# Designing a minibinder for a VRR-NUC domain

The target is a VRR-NUC domain from Eubacteriales.

Target sequence: MDRYTSNKNKEGYTDLTACKGIKRADKGNPVKPKTTEADEQKALIQWAKFQEKKYSELKMLMHVPNEGKRSPRYGAELKRLGLQAGFPDLALFVPRNGKAALFIEMKVGRNKCTDNQKKWIRNLLEQGYEVKVCYSCEEAIQVIKKYLNI

Starting binder: MKALELFKKMQDRFPVSPASKRKTEQLEGILKSAEKSVGKNPEIAKPLYLIMLKFIKGFEAELKKHASKNPEFSKFFEEFLKEIKKEIKKLEK

Predicted structure:
């Protein structure tokens, strides 16, 4: 079984499509199975791929490459230009509501943004982008739907 | 812009697998958005070009493999990088 949730229950099928509903981070205690930030990001991308036939804008939701192998040629240039660690993990490159794009930093549990992440969030907001910190795939879906008015 | 033209030429001349097609369409979208912003809102355009460089770095291993098989691709790719860096430099002021 290669689905997001592959348990066999009495209903014969459990369609937990991209993610489950969970309480917002202000509750402090998640009620869903424990997941990583990467798991939540993967679920969000899978949701977007599934929904993109209905909402073509979702094709523009991307995982931003972070901290891949450094090339001496481009590593020094990216550092000089300030594009360092802490850049948001997800981006939706669709202009809406006077913003050029939406960036999403995915967190799980009580994890906080690092100082580098906070710096990038501030800089992107100043540059006319929308930036949201989300604590689950479900929260990110709601943020994206509101941003796209879908 | 010359960077978007080079990107499109690379796509036409050097076909990508179906699995990579979505990603290249996404990168084209970023580049179109950057190009649209240059004359209207340069403060938005610069971050878009920087993000493009970040995506290129994420593809570096694949690009090097393709370039080693295809000197023409390597030429287009180097020119493309030069044009992106040129745009960033113009916007740094």
């Amino acid at each position: 079984m290669d689905r997001y949730t592959s348990n066999k229950n009495k209903e014969g099928y459990t369609d937990l499509t991209a993610c489950k509903g969970i309480k917002r981070a202000d509750k402090g205690n998640p009620v869903k199975p424990k997941t990583t930030e990467a798991d939540e990001q993967k679920a969000l991308i899978q949701w977007a791929k599934f929904q993109e036939k209905k909402y073509s804008e979702l094709k523009m939701l991307m995982h931003v490459p972070n901290e891949g192998k450094r090339s001496p040629r481009y590593g020094a240039e990216l550092k000089r230009l300030g594009l360092q660690a802490g850049f948001p993990d997800l981006a939706l490159f669709v202009p809406r509501n006077g913003k050029a794009a939406l960036f999403i930093e995915m967190k799980v549990g009580r994890n906080k943004c690092t100082d580098n992440q906070k710096k990038w969030i501030r800089n992107l907001l100043e540059q006319g982008y929308e930036v949201k910190v989300c604590y689950s795939c479900e929260e990110a879906i709601q943020v994206i739907k509101k941003y796209l008015n879908i | 812009m010359k960077a978007l033209e080079l990107f499109k030429k690379m796509q036409d001349r050097f076909p990508v697998s179906p699995a990579s097609k979505r990603k290249t369409e996404q990168l084209e979208g970023i580049l179109k958005s950057a190009e649209k912003s240059v004359g209207k809102n340069p403060e938005i355009a610069k971050p878009l070009y920087l993000i493009m460089l970040k995506f290129i770095k994420g593809f570096e291993a694949e690009l090097k493999k393709h370039a080693s098989k295809n000197p023409e691709f390597s030429k287009f790719f180097e020119e493309f990088l030069k044009e992106i860096k040129k745009e960033i430099k113009k916007l740094e002021k």

Every structure and binding outcome here is predicted rather than measured.

## Round 1: glutamine 26 to serine

Q: The starting binder, our incumbent, has no reliable docking position, so its Gln26 has no known partners. What happens to predicted affinity with serine there?

A: It falls. Placement stays uncertain, so contacts cannot explain why.

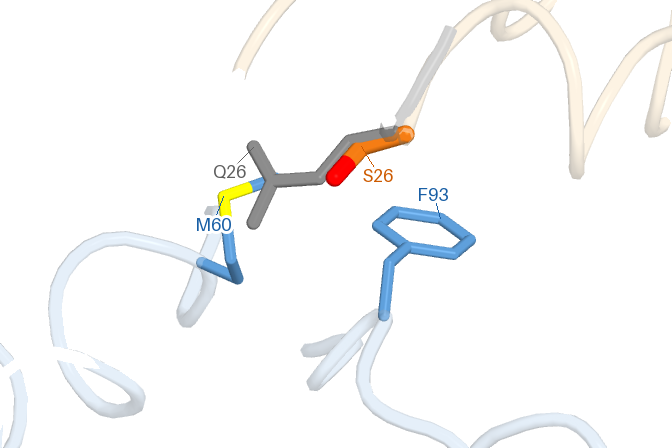
Glutamine 26 to serine near target Met60 and Phe93, with the old side chain gray, the new one orange and target residues blue. Dashes in these pictures mark polar contacts in a single prediction; some don't hold up in repeat predictions, and the text doesn't count them.

## Round 2: glutamine 26 to phenylalanine

Q: Would skipping phenylalanine at the same position mean missing a better binder?

A: No, predicted binding is about the same, and docking remains unresolved. The incumbent stays.

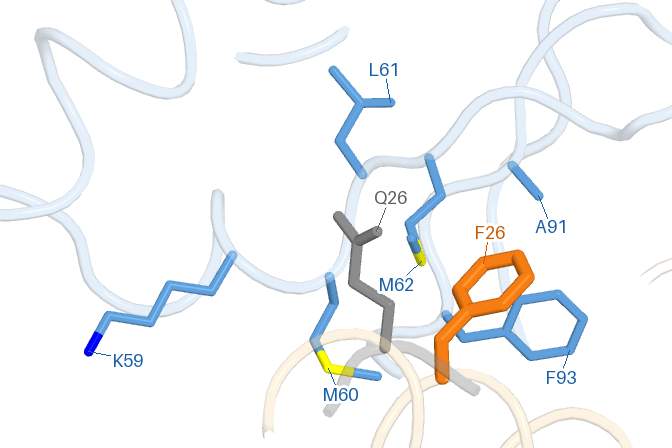
Glutamine 26 to phenylalanine near target Met60, Met62 and Phe93.

## Round 3: isoleucine 30 to lysine

Q: Binder Ile30, in helix 2, also lacks dependable contacts. Does lysine reduce predicted binding?

A: Yes. Charging a hydrophobic position may be costly, but no trustworthy complex emerges to show it.

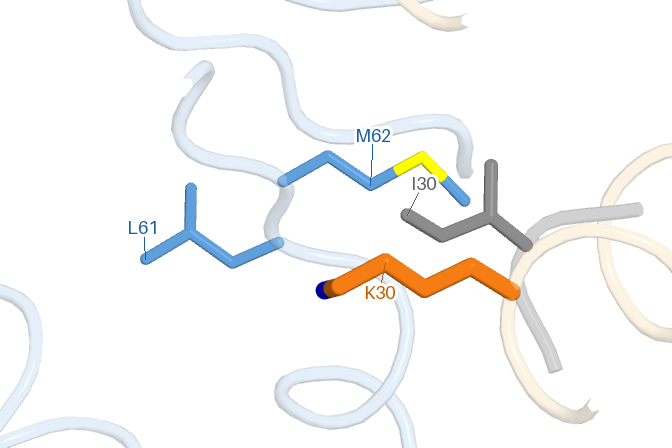
Isoleucine 30 to lysine near target Leu61 and Met62.

## Round 4: arginine 22 to valine

Q: Binder Arg22, earlier in that helix, has no established partner. How does predicted affinity respond to valine?

A: It falls, again without a reliable structure to explain it.

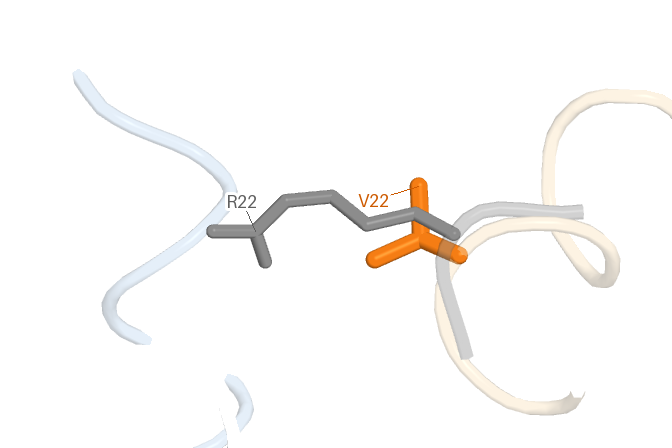
Arginine 22 to valine, with no target residue close enough to draw.

## Round 5: proline 47 to alanine

Q: Binder Pro47 sits in helix 3, its contacts unknown. Would leaving out alanine cost us a better binder?

A: Yes, predicted binding improves greatly, making this the incumbent. The binder now docks convincingly, with Ala47 against target Phe87 and Trp120. Proline lacks a backbone amide hydrogen, so alanine probably steadies the helix while fitting beside those rings.

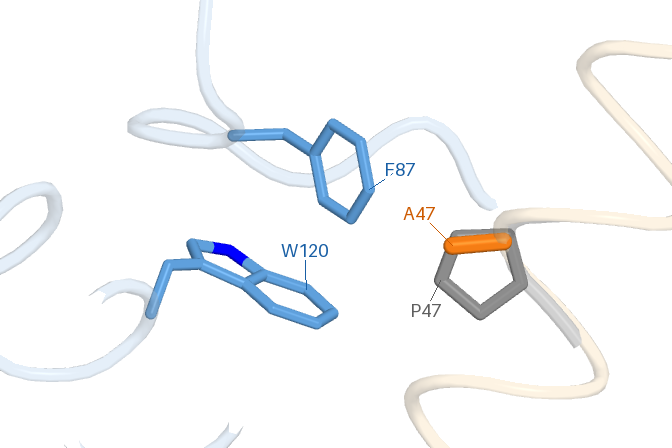
Proline 47 to alanine beside target Phe87 and Trp120.

## Round 6: glutamate 43 to arginine

Q: Binder Glu43, in helix 3, rests against target Trp120. Does arginine weaken predicted binding?

A: Yes. Arg43 only grazes the tryptophan, and losing that packing may explain the decline.

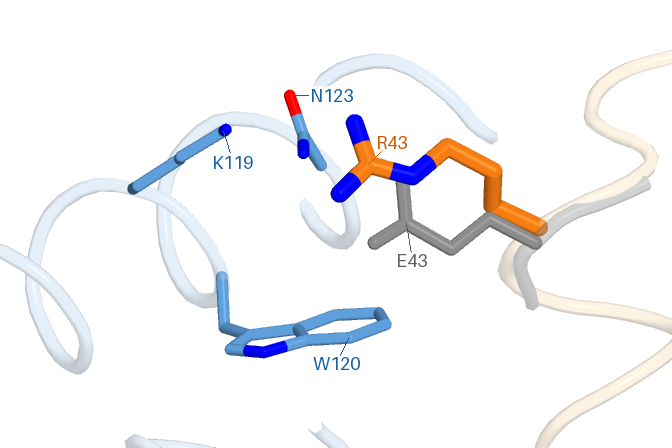
Glutamate 43 to arginine near target Lys119, Trp120 and Asn123.

## Round 7: arginine 22 to phenylalanine, leucine 48 to tryptophan

Q: Binder Arg22 forms a salt bridge with target Glu52 and touches Lys59, while binder Leu48, in helix 3, meets target Phe93. What do these substitutions together do to predicted affinity?

A: It falls sharply, and reliable docking disappears. Lost charge pairing or added bulk could be responsible; this round cannot separate them.

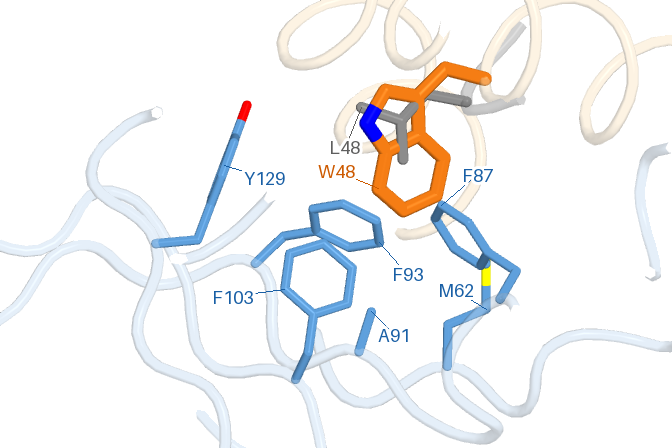
Leucine 48 to tryptophan near target Met62, Phe87 and Phe93.

## Round 8: leucine 48 to tyrosine

Q: Binder Leu48 lies against target Phe93. Would passing over tyrosine here mean missing an improvement?

A: No, predicted binding drops steeply and the complex becomes uncertain. Both aromatic replacements accompany lost docking, suggesting room for leucine but not a large ring.

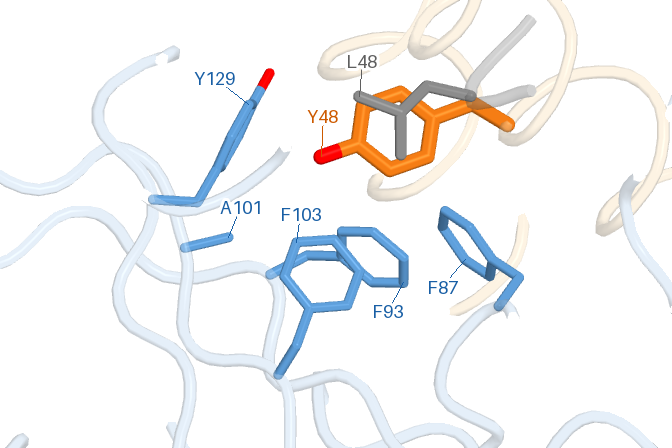
Leucine 48 to tyrosine near target Phe87, Phe93 and Phe103.

## Round 9: glutamine 26 to valine

Q: Binder Gln26 now hydrogen-bonds to the backbone of target Lys59 and touches Met62. Does valine lower predicted affinity?

A: Yes. Val26 contacts target Met60 and Met62, but its side chain cannot hydrogen-bond, a likely cost. Binder Leu50 also loses touch with target Leu83.

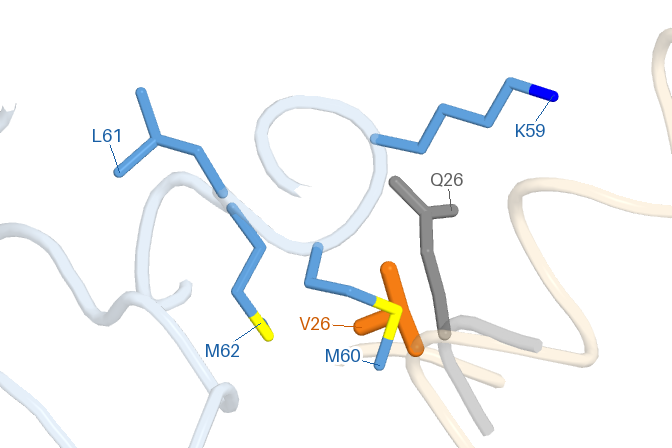
Valine replacing glutamine 26 beside target Lys59, Met60 and Met62.

## Round 10: serine 37 to methionine, phenylalanine 55 to glutamine

Q: Binder Ser37, in helix 2, hydrogen-bonds to target Tyr129, and binder Phe55, in helix 3, leans on target Met62. What happens to predicted affinity when both change?

A: It rises, and the pair joins the incumbent. Met37 lies against target Gln127 and Tyr129. Gln55 keeps the Met62 contact and adds a hydrogen bond to the target's His63 backbone.

Elsewhere, binder Gln26 gains contact with target Met60 and a bond to the Leu61 backbone, while binder Ser33 bonds to Tyr129 through its side chain instead of its backbone. Packing and hydrogen bonding may both help, but neither substitution can be credited alone.

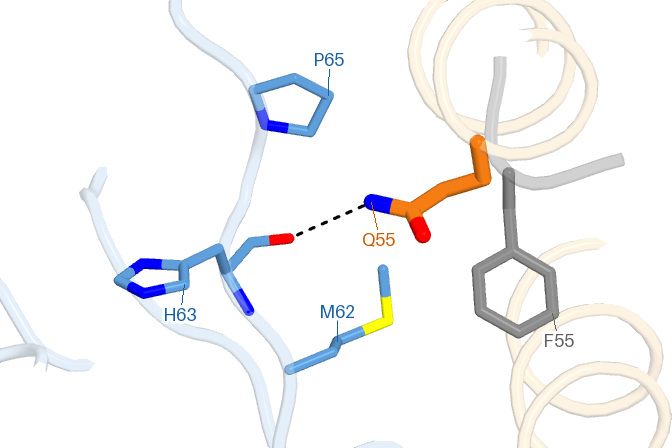
Phenylalanine 55 to glutamine beside target Met62, His63 and Pro65.

## Round 11: serine 33 to isoleucine

Q: Binder Ser33, in helix 2, touches target Phe93 and Tyr129, hydrogen-bonding to the latter. Would omitting isoleucine mean missing a better binder?

A: No, predicted binding is far weaker, with no dependable placement. Isoleucine removes the hydroxyl and probably crowds the rings.

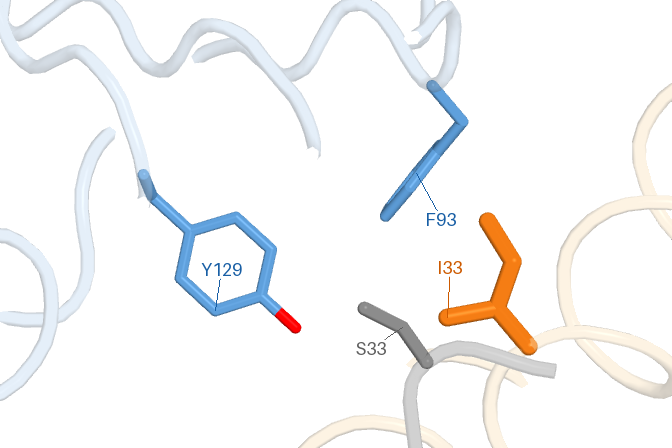
Serine 33 to isoleucine near target Phe93 and Tyr129.

## Round 12: lysine 57 to leucine

Q: Binder Lys57, in helix 3, contacts target Tyr74. Does leucine reduce predicted binding?

A: No, it holds about level, and the incumbent stays. Leu57 also meets Tyr74, suggesting the charge is dispensable.

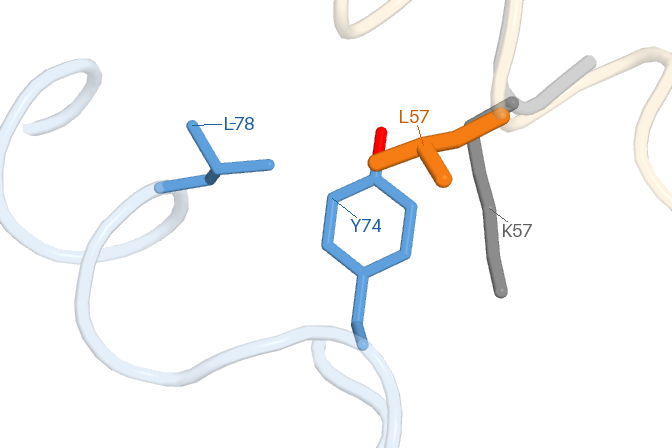
Lysine 57 to leucine beside target Tyr74 and Leu78.

## Round 13: glutamate 43 to glycine

Q: Binder Glu43 still leans on target Trp120. Where does glycine take predicted affinity?

A: Down. Like arginine, glycine hardly contacts Trp120, suggesting that glutamate's fit matters. Glycine may also loosen the helix.

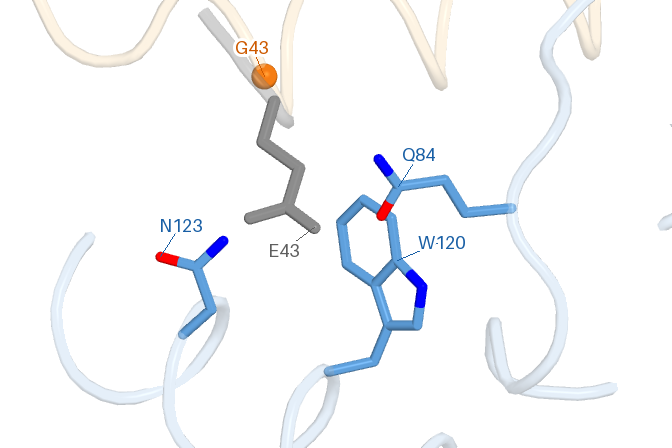
Glutamate 43 to glycine near target Gln84, Trp120 and Asn123.

## Round 14: glutamate 25 to glutamine, glutamine 26 to tyrosine

Q: Binder Glu25 forms a salt bridge with target Lys59. Neighboring Gln26 bonds to the target backbone at Lys59 and Leu61 and touches Met60 and Met62. Would skipping this pair of substitutions forfeit a better binder?

A: No, predicted binding declines sharply. Gln25 has no stable partner, and Tyr26 meets target Met60 and Val94 without the backbone bonds. Binder Ile30 loses target Met62, and binder Ser33 its bond to target Tyr129. Helix 2 seems to lose its anchoring, though the blame cannot be divided.

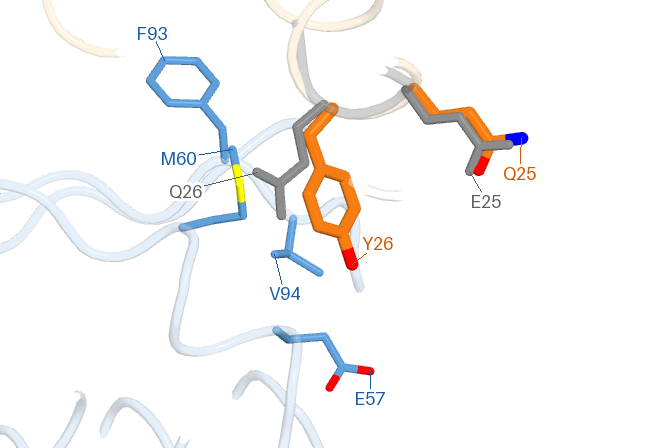
Glutamine 26 to tyrosine and glutamate 25 to glutamine near target Glu57, Met60, Phe93 and Val94.

## Round 15: methionine 37 to leucine

Q: Binder Met37 spans target Gln127 and Tyr129. Does leucine weaken predicted binding?

A: Yes. Leu37 reaches only Gln127, while binder Arg22 loses its salt bridge and Gln26 its bonds to the target backbone. Methionine's longer, flexible chain may help seat the whole helix.

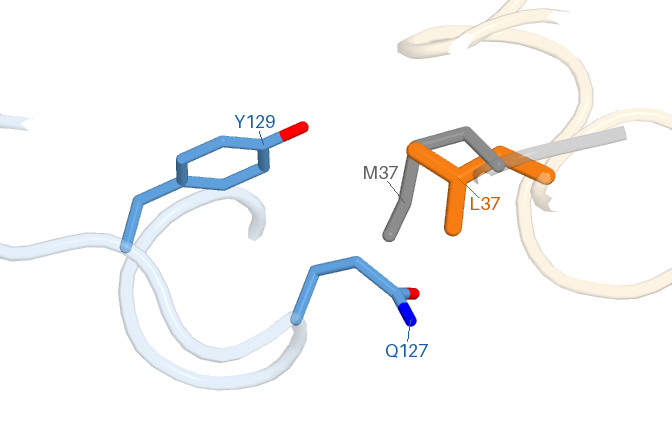
Methionine 37 to leucine beside target Gln127 and Tyr129.

## Round 16: lysine 57 to alanine

Q: Binder Lys57 rests on target Tyr74. What happens to predicted affinity with alanine?

A: It rises, giving a new incumbent. Ala57 keeps the contact, and binder Ile56 now reaches Tyr74 too. Since leucine made little difference, small size probably matters more than charge removal, letting the helix settle closer.

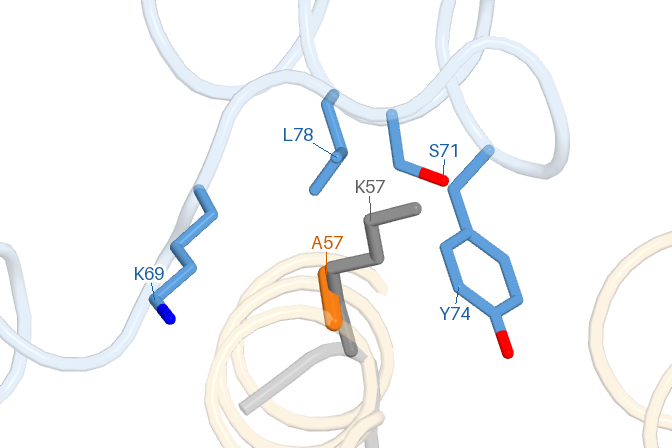
Lysine 57 to alanine near target Lys69, Ser71, Tyr74 and Leu78.

## The final design

The best design carries serine 37 to methionine, proline 47 to alanine, phenylalanine 55 to glutamine and lysine 57 to alanine. It docks confidently and is predicted to bind far better than the starting binder.

Final sequence: MKALELFKKMQDRFPVSPASKRKTEQLEGILKSAEKMVGKNPEIAKALYLIMLKQIAGFEAELKKHASKNPEFSKFFEEFLKEIKKEIKKLEK

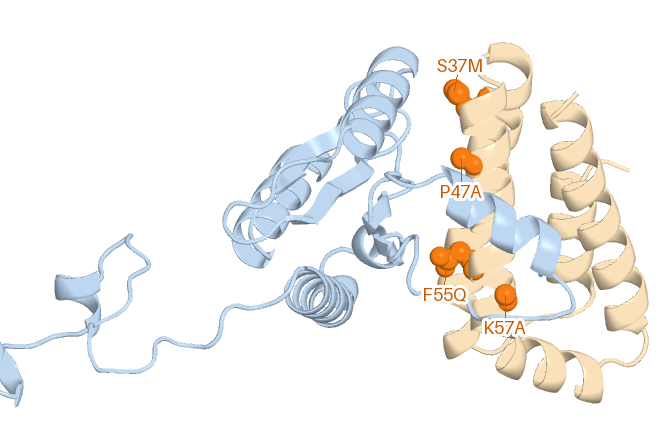
The final complex, with the target pale blue, the binder pale orange and the changed side chains as orange spheres.

## What this target wants

On binder helix 2, the predictions favor polar anchors: Arg22 and Glu25 pairing with target Glu52 and Lys59, and Gln26 bonding to the target backbone. Further along, they favor hydrophobic Ile30 against target Met62 and Phe93, then small, hydroxyl-bearing Ser33 and long, flexible Met37 against target Tyr129.

On helix 3, they favor Glu43 against target Trp120, alanine at 47 beside Phe87 and Trp120, leucine at 48 against Phe93, and alanine at 57 beside Tyr74. Gln55 offers a bond to the target's His63 backbone, though it was never tried alone.

Binder Ile44, Leu50, Ile51 and Lys54 add modelled packing, and helix 4's Glu78 and Glu92 pair with target Arg73 and Arg80, but none of these was varied.

The predictions argue against proline at binder position 47, large rings at 48, branched bulk at 33, leucine at 37, arginine or glycine at 43, and trading helix 2's polar anchors for hydrophobic contact.